Designing an antibody against a RelE family toxin

Our target is a RelE family toxin from a type II toxin-antitoxin system of Actinomycetes. The site spans strands and a helical surface, mixing hydrophobic side chains with charged ones, especially arginines. Every structure and binding effect we discuss is computed, not measured.

Here is the target: MSRFELVRSTTFDKRIRQLDRQVQRRVLVALYELVQLPDPTARLKPLRHSKAGLWRLRVGDYRVIVSVQNSELTVIAIDVGHRSNIYD

And here is the starting antibody Fv: VH: QVQLVESGGGVVQPGRSLRLSCAASGFTISSYWMHWVRQAPGKGLEWVAVMRNDGGSTDYVDSVKGRFTISRDNSKNTLYLQMNRLRAEDTAVYYCARPSGPGSRLRRFGRDFDIGVWGQGTTVTVSS VL: DIQMTQSPSSLSASVGDRVTITCRASQGIVTYVGWYQQKPGKAPKRLIYATSKLQSGVPSRFSGSGSGTEFTLTISSVQPEDFVTYYCLQGEFFTGTFGGGTKVEIK

Numbering runs sequentially along each chain. Antibody residues are labelled heavy or light, and all others belong to the target. Each variant is compared with the parent sequence, the best design so far.

1. We begin with heavy serine 104 to histidine and light glutamine 27 to asparagine. The originals only graze Thr10 and Arg25, respectively. Computed binding is essentially unchanged, so the parent sequence stays. The replacements remain just as peripheral, which may be why.

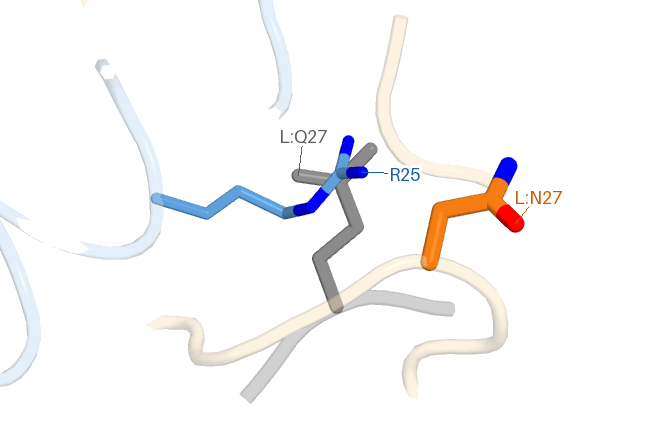
Light glutamine 27 to asparagine near target Arg25, with the old binder overlaid on the new pose, the old side chain gray, the new orange and the target residue blue. Only one of the repeated predictions is pictured each time, with dashes for its possible hydrogen bonds; the text follows the consensus of the predictions, so the two can differ.

2. Now take heavy leucine 106 to glutamate and heavy arginine 107 to tyrosine. The leucine rests against Ser9 and Ile76; the arginine pairs backbones with Arg8 and salt-bridges Asp13. The predicted effect is negative, and we keep neither. No reliable pose emerges, though putting a charge beside hydrophobic Ile76 could be costly.

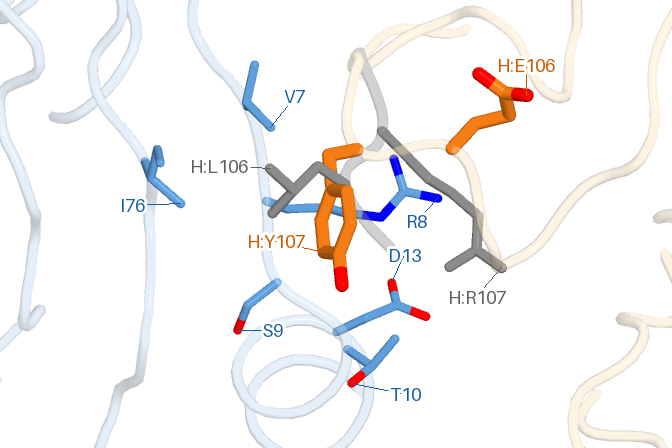
Heavy arginine 107 to tyrosine and leucine 106 to glutamate, with target Arg8, Ser9, Asp13 and Ile76.

3. Heavy serine 57 to aspartate comes with heavy arginine 107 to glutamine. The serine brushes Arg17, while the arginine sits near both Asp13 and the like-charged Arg8. Computed binding goes up, giving us a new parent sequence. Heavy Asp57 salt-bridges Arg17, heavy Gln107 keeps the backbone bond, and heavy Arg52 takes over Asp13. Better charge matching at either position may explain the gain.

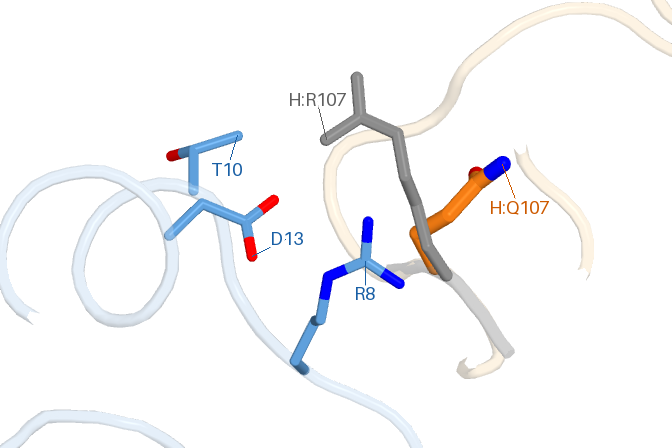
Heavy arginine 107 to glutamine, with target Arg8, Thr10 and Asp13.

4. Next come heavy arginine 108 to serine, heavy phenylalanine 109 to histidine and light valine 30 to glycine. The arginine salt-bridges Glu5, the phenylalanine nestles among Leu6, Val7, Arg8, Phe12 and Leu28, and the valine has no consistent partner. This variant is far less likely to bind, by the model, and is dropped. Its placement is uncertain; perhaps altering neighbouring anchors together costs too much.

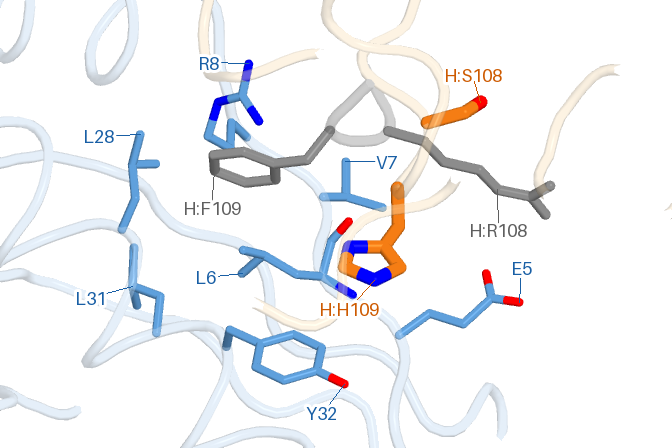
Heavy phenylalanine 109 to histidine and arginine 108 to serine, with target Glu5, Leu6, Arg8 and Leu28.

5. In that same pocket we try heavy phenylalanine 109 to tryptophan, adding light glycine 28 to tyrosine at a position without lasting contact. Computed binding goes down, so both are discarded. The tryptophan reaches Leu31 and the tyrosine meets Arg25 and Tyr32, but the Val7 contact goes, as does heavy Arg108's hydrogen bond to Arg8. The added bulk may displace its neighbours.

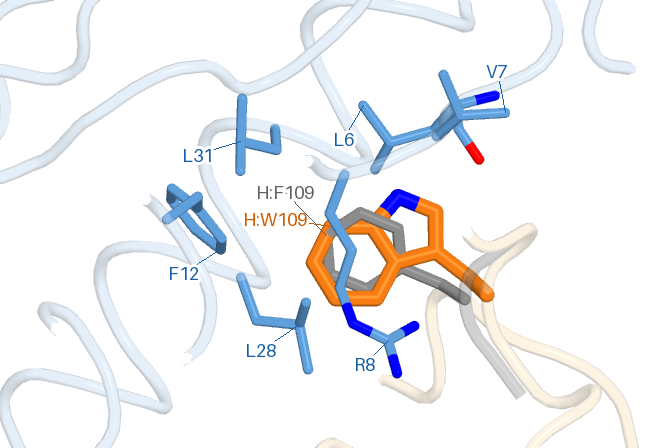
Heavy phenylalanine 109 to tryptophan, with target Leu6, Phe12, Leu28 and Leu31.

6. Consider heavy leucine 106 to asparagine and light isoleucine 29 to aspartate. The leucine touches Ser9 and Ile76, the isoleucine Leu28. The predicted effect is strongly negative, and the parent sequence stands. Without a trustworthy pose, we can only suspect that polar groups suit these greasy contacts poorly.

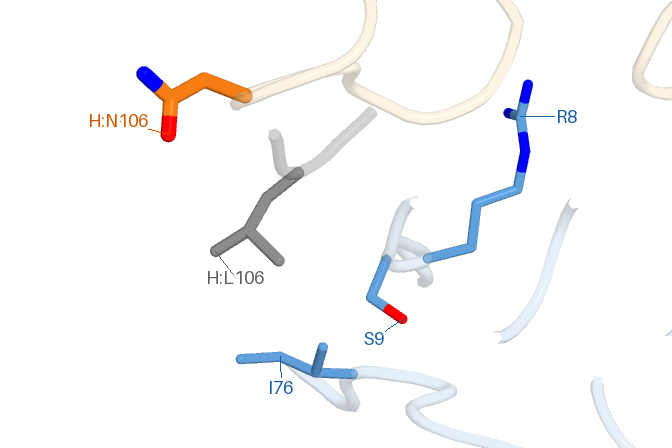
Heavy leucine 106 to asparagine, overlaid on the parent's pose, with target Arg8, Ser9 and Ile76.

7. Here the heavy chain changes aspartate 57 to tyrosine, serine 104 to threonine and phenylalanine 109 to tyrosine. The originals respectively salt-bridge Arg17, graze Thr10 and fill the pocket by Leu6. Computed binding goes down sharply; nothing is kept. The pose is unresolved, but the lost charge or a hydroxyl crowding the pocket could be responsible.

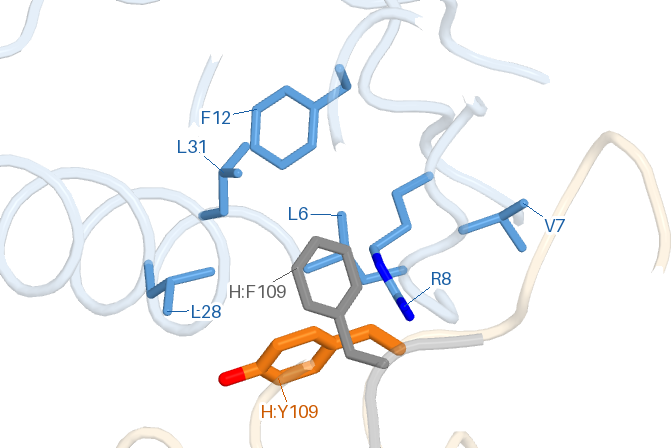
Heavy phenylalanine 109 to tyrosine, with target Leu6, Arg8, Phe12 and Leu28.

8. We combine heavy phenylalanine 109 to histidine, light valine 30 to glycine and light glutamate 92 to phenylalanine. The old ring occupies the pocket, the valine lacks a steady partner, and the glutamate skims Leu28. Computed binding goes up sharply, and this becomes the parent sequence. Heavy His109 hydrogen-bonds to Arg8 and the Leu6 backbone, light Gly30 grazes Tyr32, and light Phe92 covers Leu28 and Tyr32, which plausibly prefer a ring to a charge. Notice that variant 4 shares the histidine and glycine, so the accompanying mutations evidently matter.

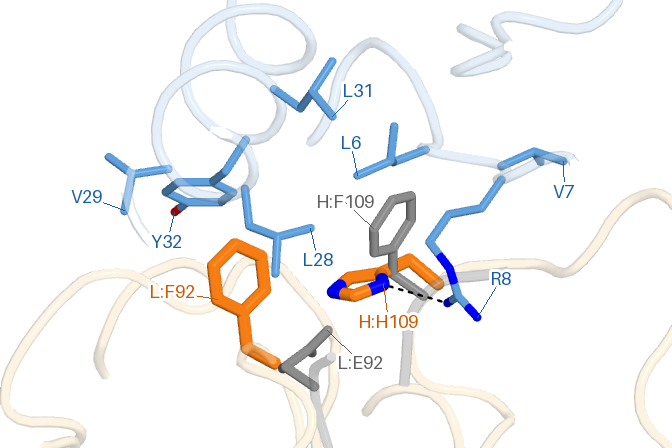
Heavy phenylalanine 109 to histidine and light glutamate 92 to phenylalanine, with target Leu6, Arg8, Leu28 and Tyr32.

9. Now we change heavy leucine 106 to phenylalanine and heavy histidine 109 to tyrosine. The leucine contacts Ser9; the histidine bonds to Leu6 and Arg8. By the model, this variant is much less likely to bind, and we leave it. The new rings reach Ile76 and Leu28, respectively, but the hydrogen bond to Arg8 disappears. Extra packing may not repay that loss.

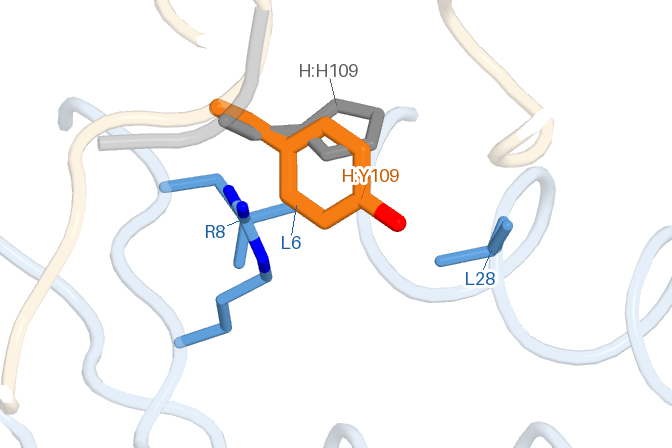
Heavy histidine 109 to tyrosine, with target Leu6, Arg8 and Leu28.

10. Heavy tryptophan 33 to arginine accompanies heavy arginine 105 to asparagine. The tryptophan brushes Arg8, and the old arginine pairs backbones with Thr10. The predicted effect is neutral, so neither carries forward. Heavy Asn105 adds hydrogen bonding to Thr10, while heavy Arg33 salt-bridges Asp13 but approaches Arg8. Attraction and repulsion may cancel.

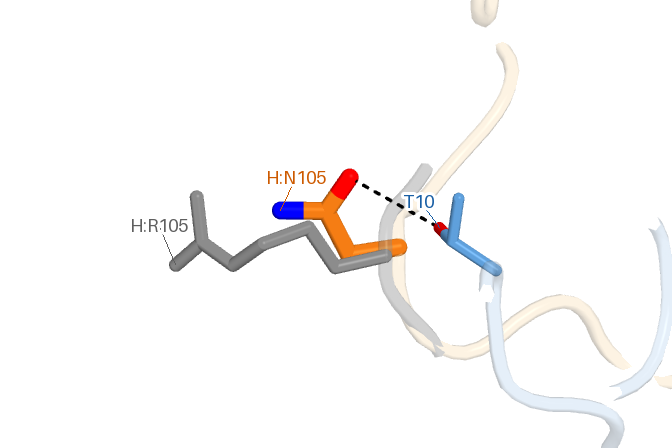
Heavy arginine 105 to asparagine, with target Thr10.

11. What about heavy aspartate 59 to tyrosine with heavy histidine 109 to phenylalanine? The aspartate salt-bridges Arg21, and the histidine bonds to Leu6 and Arg8. Computed binding goes down, and we retain the parent sequence. The phenylalanine regains its earlier packing without the histidine's bonds, and the tyrosine merely skims Arg17 and Gln24. Lost polar contacts at either position could explain it.

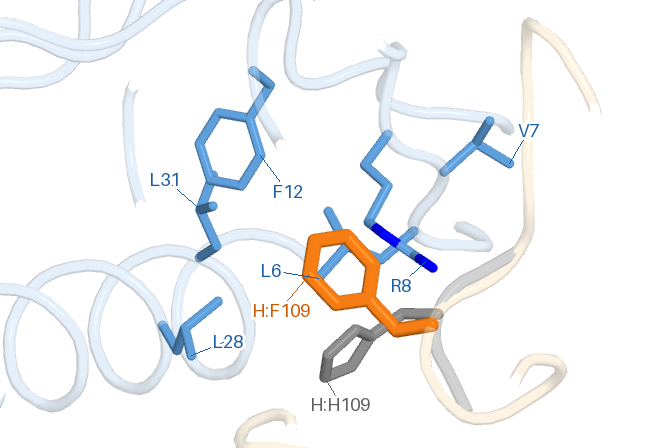
Heavy histidine 109 to phenylalanine, with target Leu6, Val7, Arg8, Phe12 and Leu28.

12. We turn to heavy arginine 52 to tryptophan and light threonine 31 to asparagine. The arginine lies near the like-charged Arg17; the threonine now has no regular partner. The predicted effect is positive, and both join the parent sequence. Heavy Trp52 lies against Asp13 and Arg17, while light Asn31 just reaches Arg3. Trading repulsion for packing is a plausible cause, though neither mutation is tested alone.

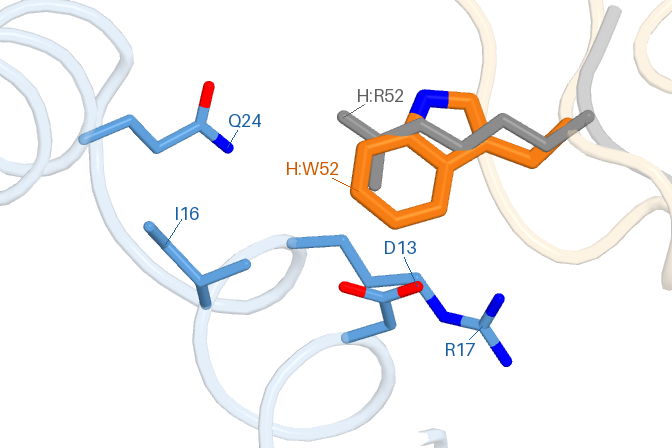
Heavy arginine 52 to tryptophan, with target Asp13, Ile16, Arg17 and Gln24.

13. Take heavy glycine 56 to arginine and heavy aspartate 112 to glutamate. The glycine makes no lasting contact, and the aspartate salt-bridges Arg8. This variant is more likely to bind, by the model, so we keep both. Heavy Arg56 finds no partner and heavy Glu112 preserves the bridge. Elsewhere, light Phe93 regains Leu28 while some bonds to Arg21 vanish. These contacts don't clearly explain the gain.

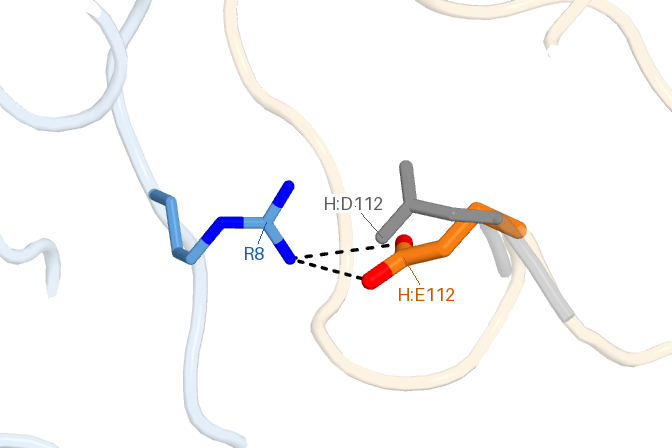
Heavy aspartate 112 to glutamate, with target Arg8.

14. Next are heavy arginine 108 to isoleucine and light phenylalanine 93 to tyrosine. The arginine pairs with Glu5; the phenylalanine lies across Arg25, Leu28 and Val29. Computed binding hardly moves, and the parent sequence stays. The isoleucine still touches Glu5, and the tyrosine keeps Arg25 and Val29, suggesting that this salt bridge is dispensable.

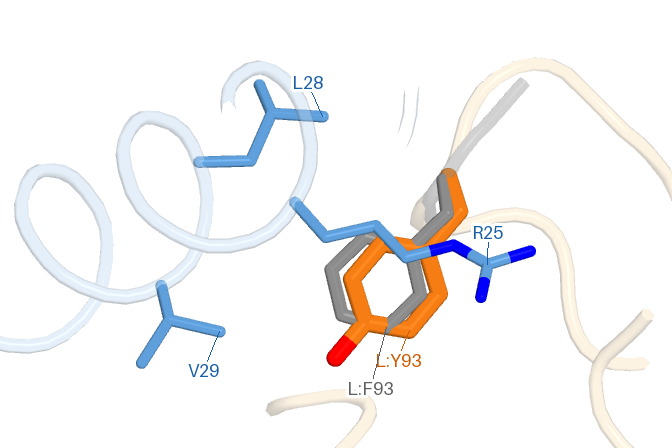
Light phenylalanine 93 to tyrosine, with target Arg25, Leu28 and Val29.

15. We pair heavy threonine 58 to glutamine with heavy arginine 105 to tyrosine. The originals make backbone hydrogen bonds to Arg17 and Thr10, respectively. The predicted effect is negligible, and neither is adopted. Both bonds persist, presumably because they depend little on the side chains.

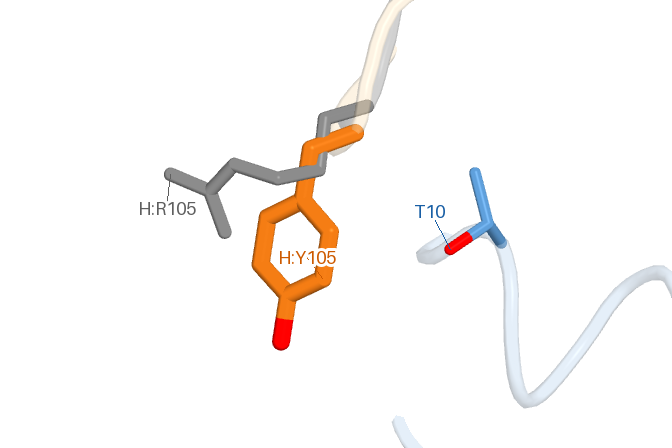
Heavy arginine 105 to tyrosine, with target Thr10.

16. Now come heavy glycine 110 to serine and light phenylalanine 93 to tryptophan. The glycine grazes Arg8, and the phenylalanine covers Arg25, Leu28 and Val29. Computed binding goes down steeply, so we drop both. No dependable pose is available, but either larger residue might crowd the interface.

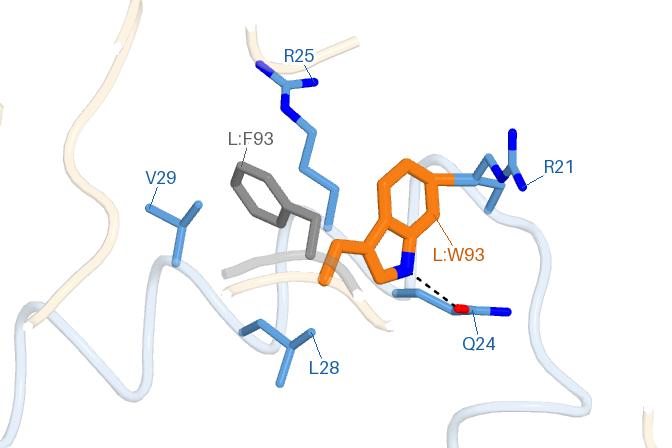
Light phenylalanine 93 to tryptophan, with target Arg21, Gln24, Arg25, Leu28 and Val29.

17. Consider heavy leucine 106 to methionine and light phenylalanine 93 to glycine. The leucine touches Val7 and Ser9, and the phenylalanine that same helical patch. The predicted effect is strongly negative, and the parent sequence stands. The methionine keeps its contacts and adds Ile76, whereas the glycine scarcely reaches Leu28. The missing ring seems the likelier cause, though the mutations aren't separated.

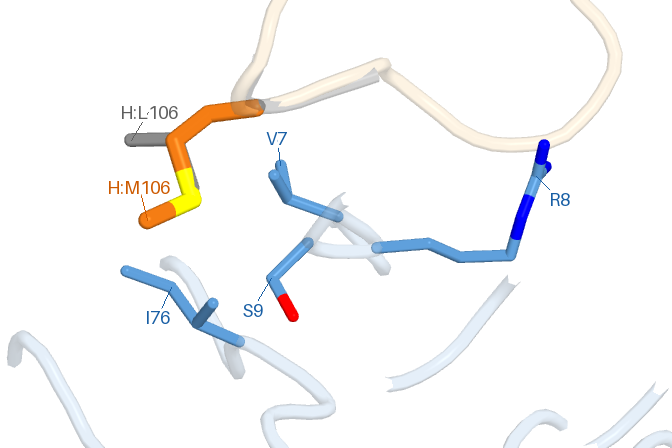
Heavy leucine 106 to methionine, with target Val7, Arg8, Ser9 and Ile76.

Our best design is therefore variant 13, which also carries the mutations of variants 3, 8 and 12. By the model, it is far more likely to bind than the starting antibody.

Here is its sequence: VH: QVQLVESGGGVVQPGRSLRLSCAASGFTISSYWMHWVRQAPGKGLEWVAVMWNDGRDTDYVDSVKGRFTISRDNSKNTLYLQMNRLRAEDTAVYYCARPSGPGSRLQRHGREFDIGVWGQGTTVTVSS VL: DIQMTQSPSSLSASVGDRVTITCRASQGIGNYVGWYQQKPGKAPKRLIYATSKLQSGVPSRFSGSGSGTEFTLTISSVQPEDFVTYYCLQGFFFTGTFGGGTKVEIK

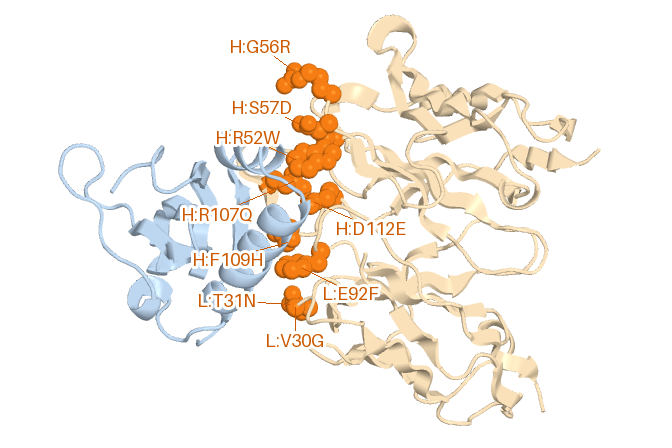
The final complex, with the target pale blue, the binder pale orange and side chains that differ from the start as orange spheres.

So what does this target want? Along its strand, the predictions favor backbone pairing, from heavy 105, 107 and 109 to Thr10, Arg8 and Leu6. Heavy 105 appears tolerant of different side chains. The preferred designs have leucine at heavy 106, neutral glutamine at heavy 107 and a compact, hydrogen-bonding histidine at heavy 109.

Around the target's arginines, they favor acids: heavy Asp57 and Asp59 for Arg17, heavy Asp62 for Arg21 and heavy Glu112 for Arg8, with an uncharged ring at heavy 52. On the helical surface, they favor phenylalanines at light 92, 93 and 94, together covering Ile16, Leu28, Val29 and Tyr32.

They argue against polar residues at heavy 106, tyrosine or tryptophan at heavy 109, removing or greatly enlarging the ring at light 93, and giving up the acids facing Arg17. Since every variant combines mutations, treat each of these preferences as an inference from the predictions.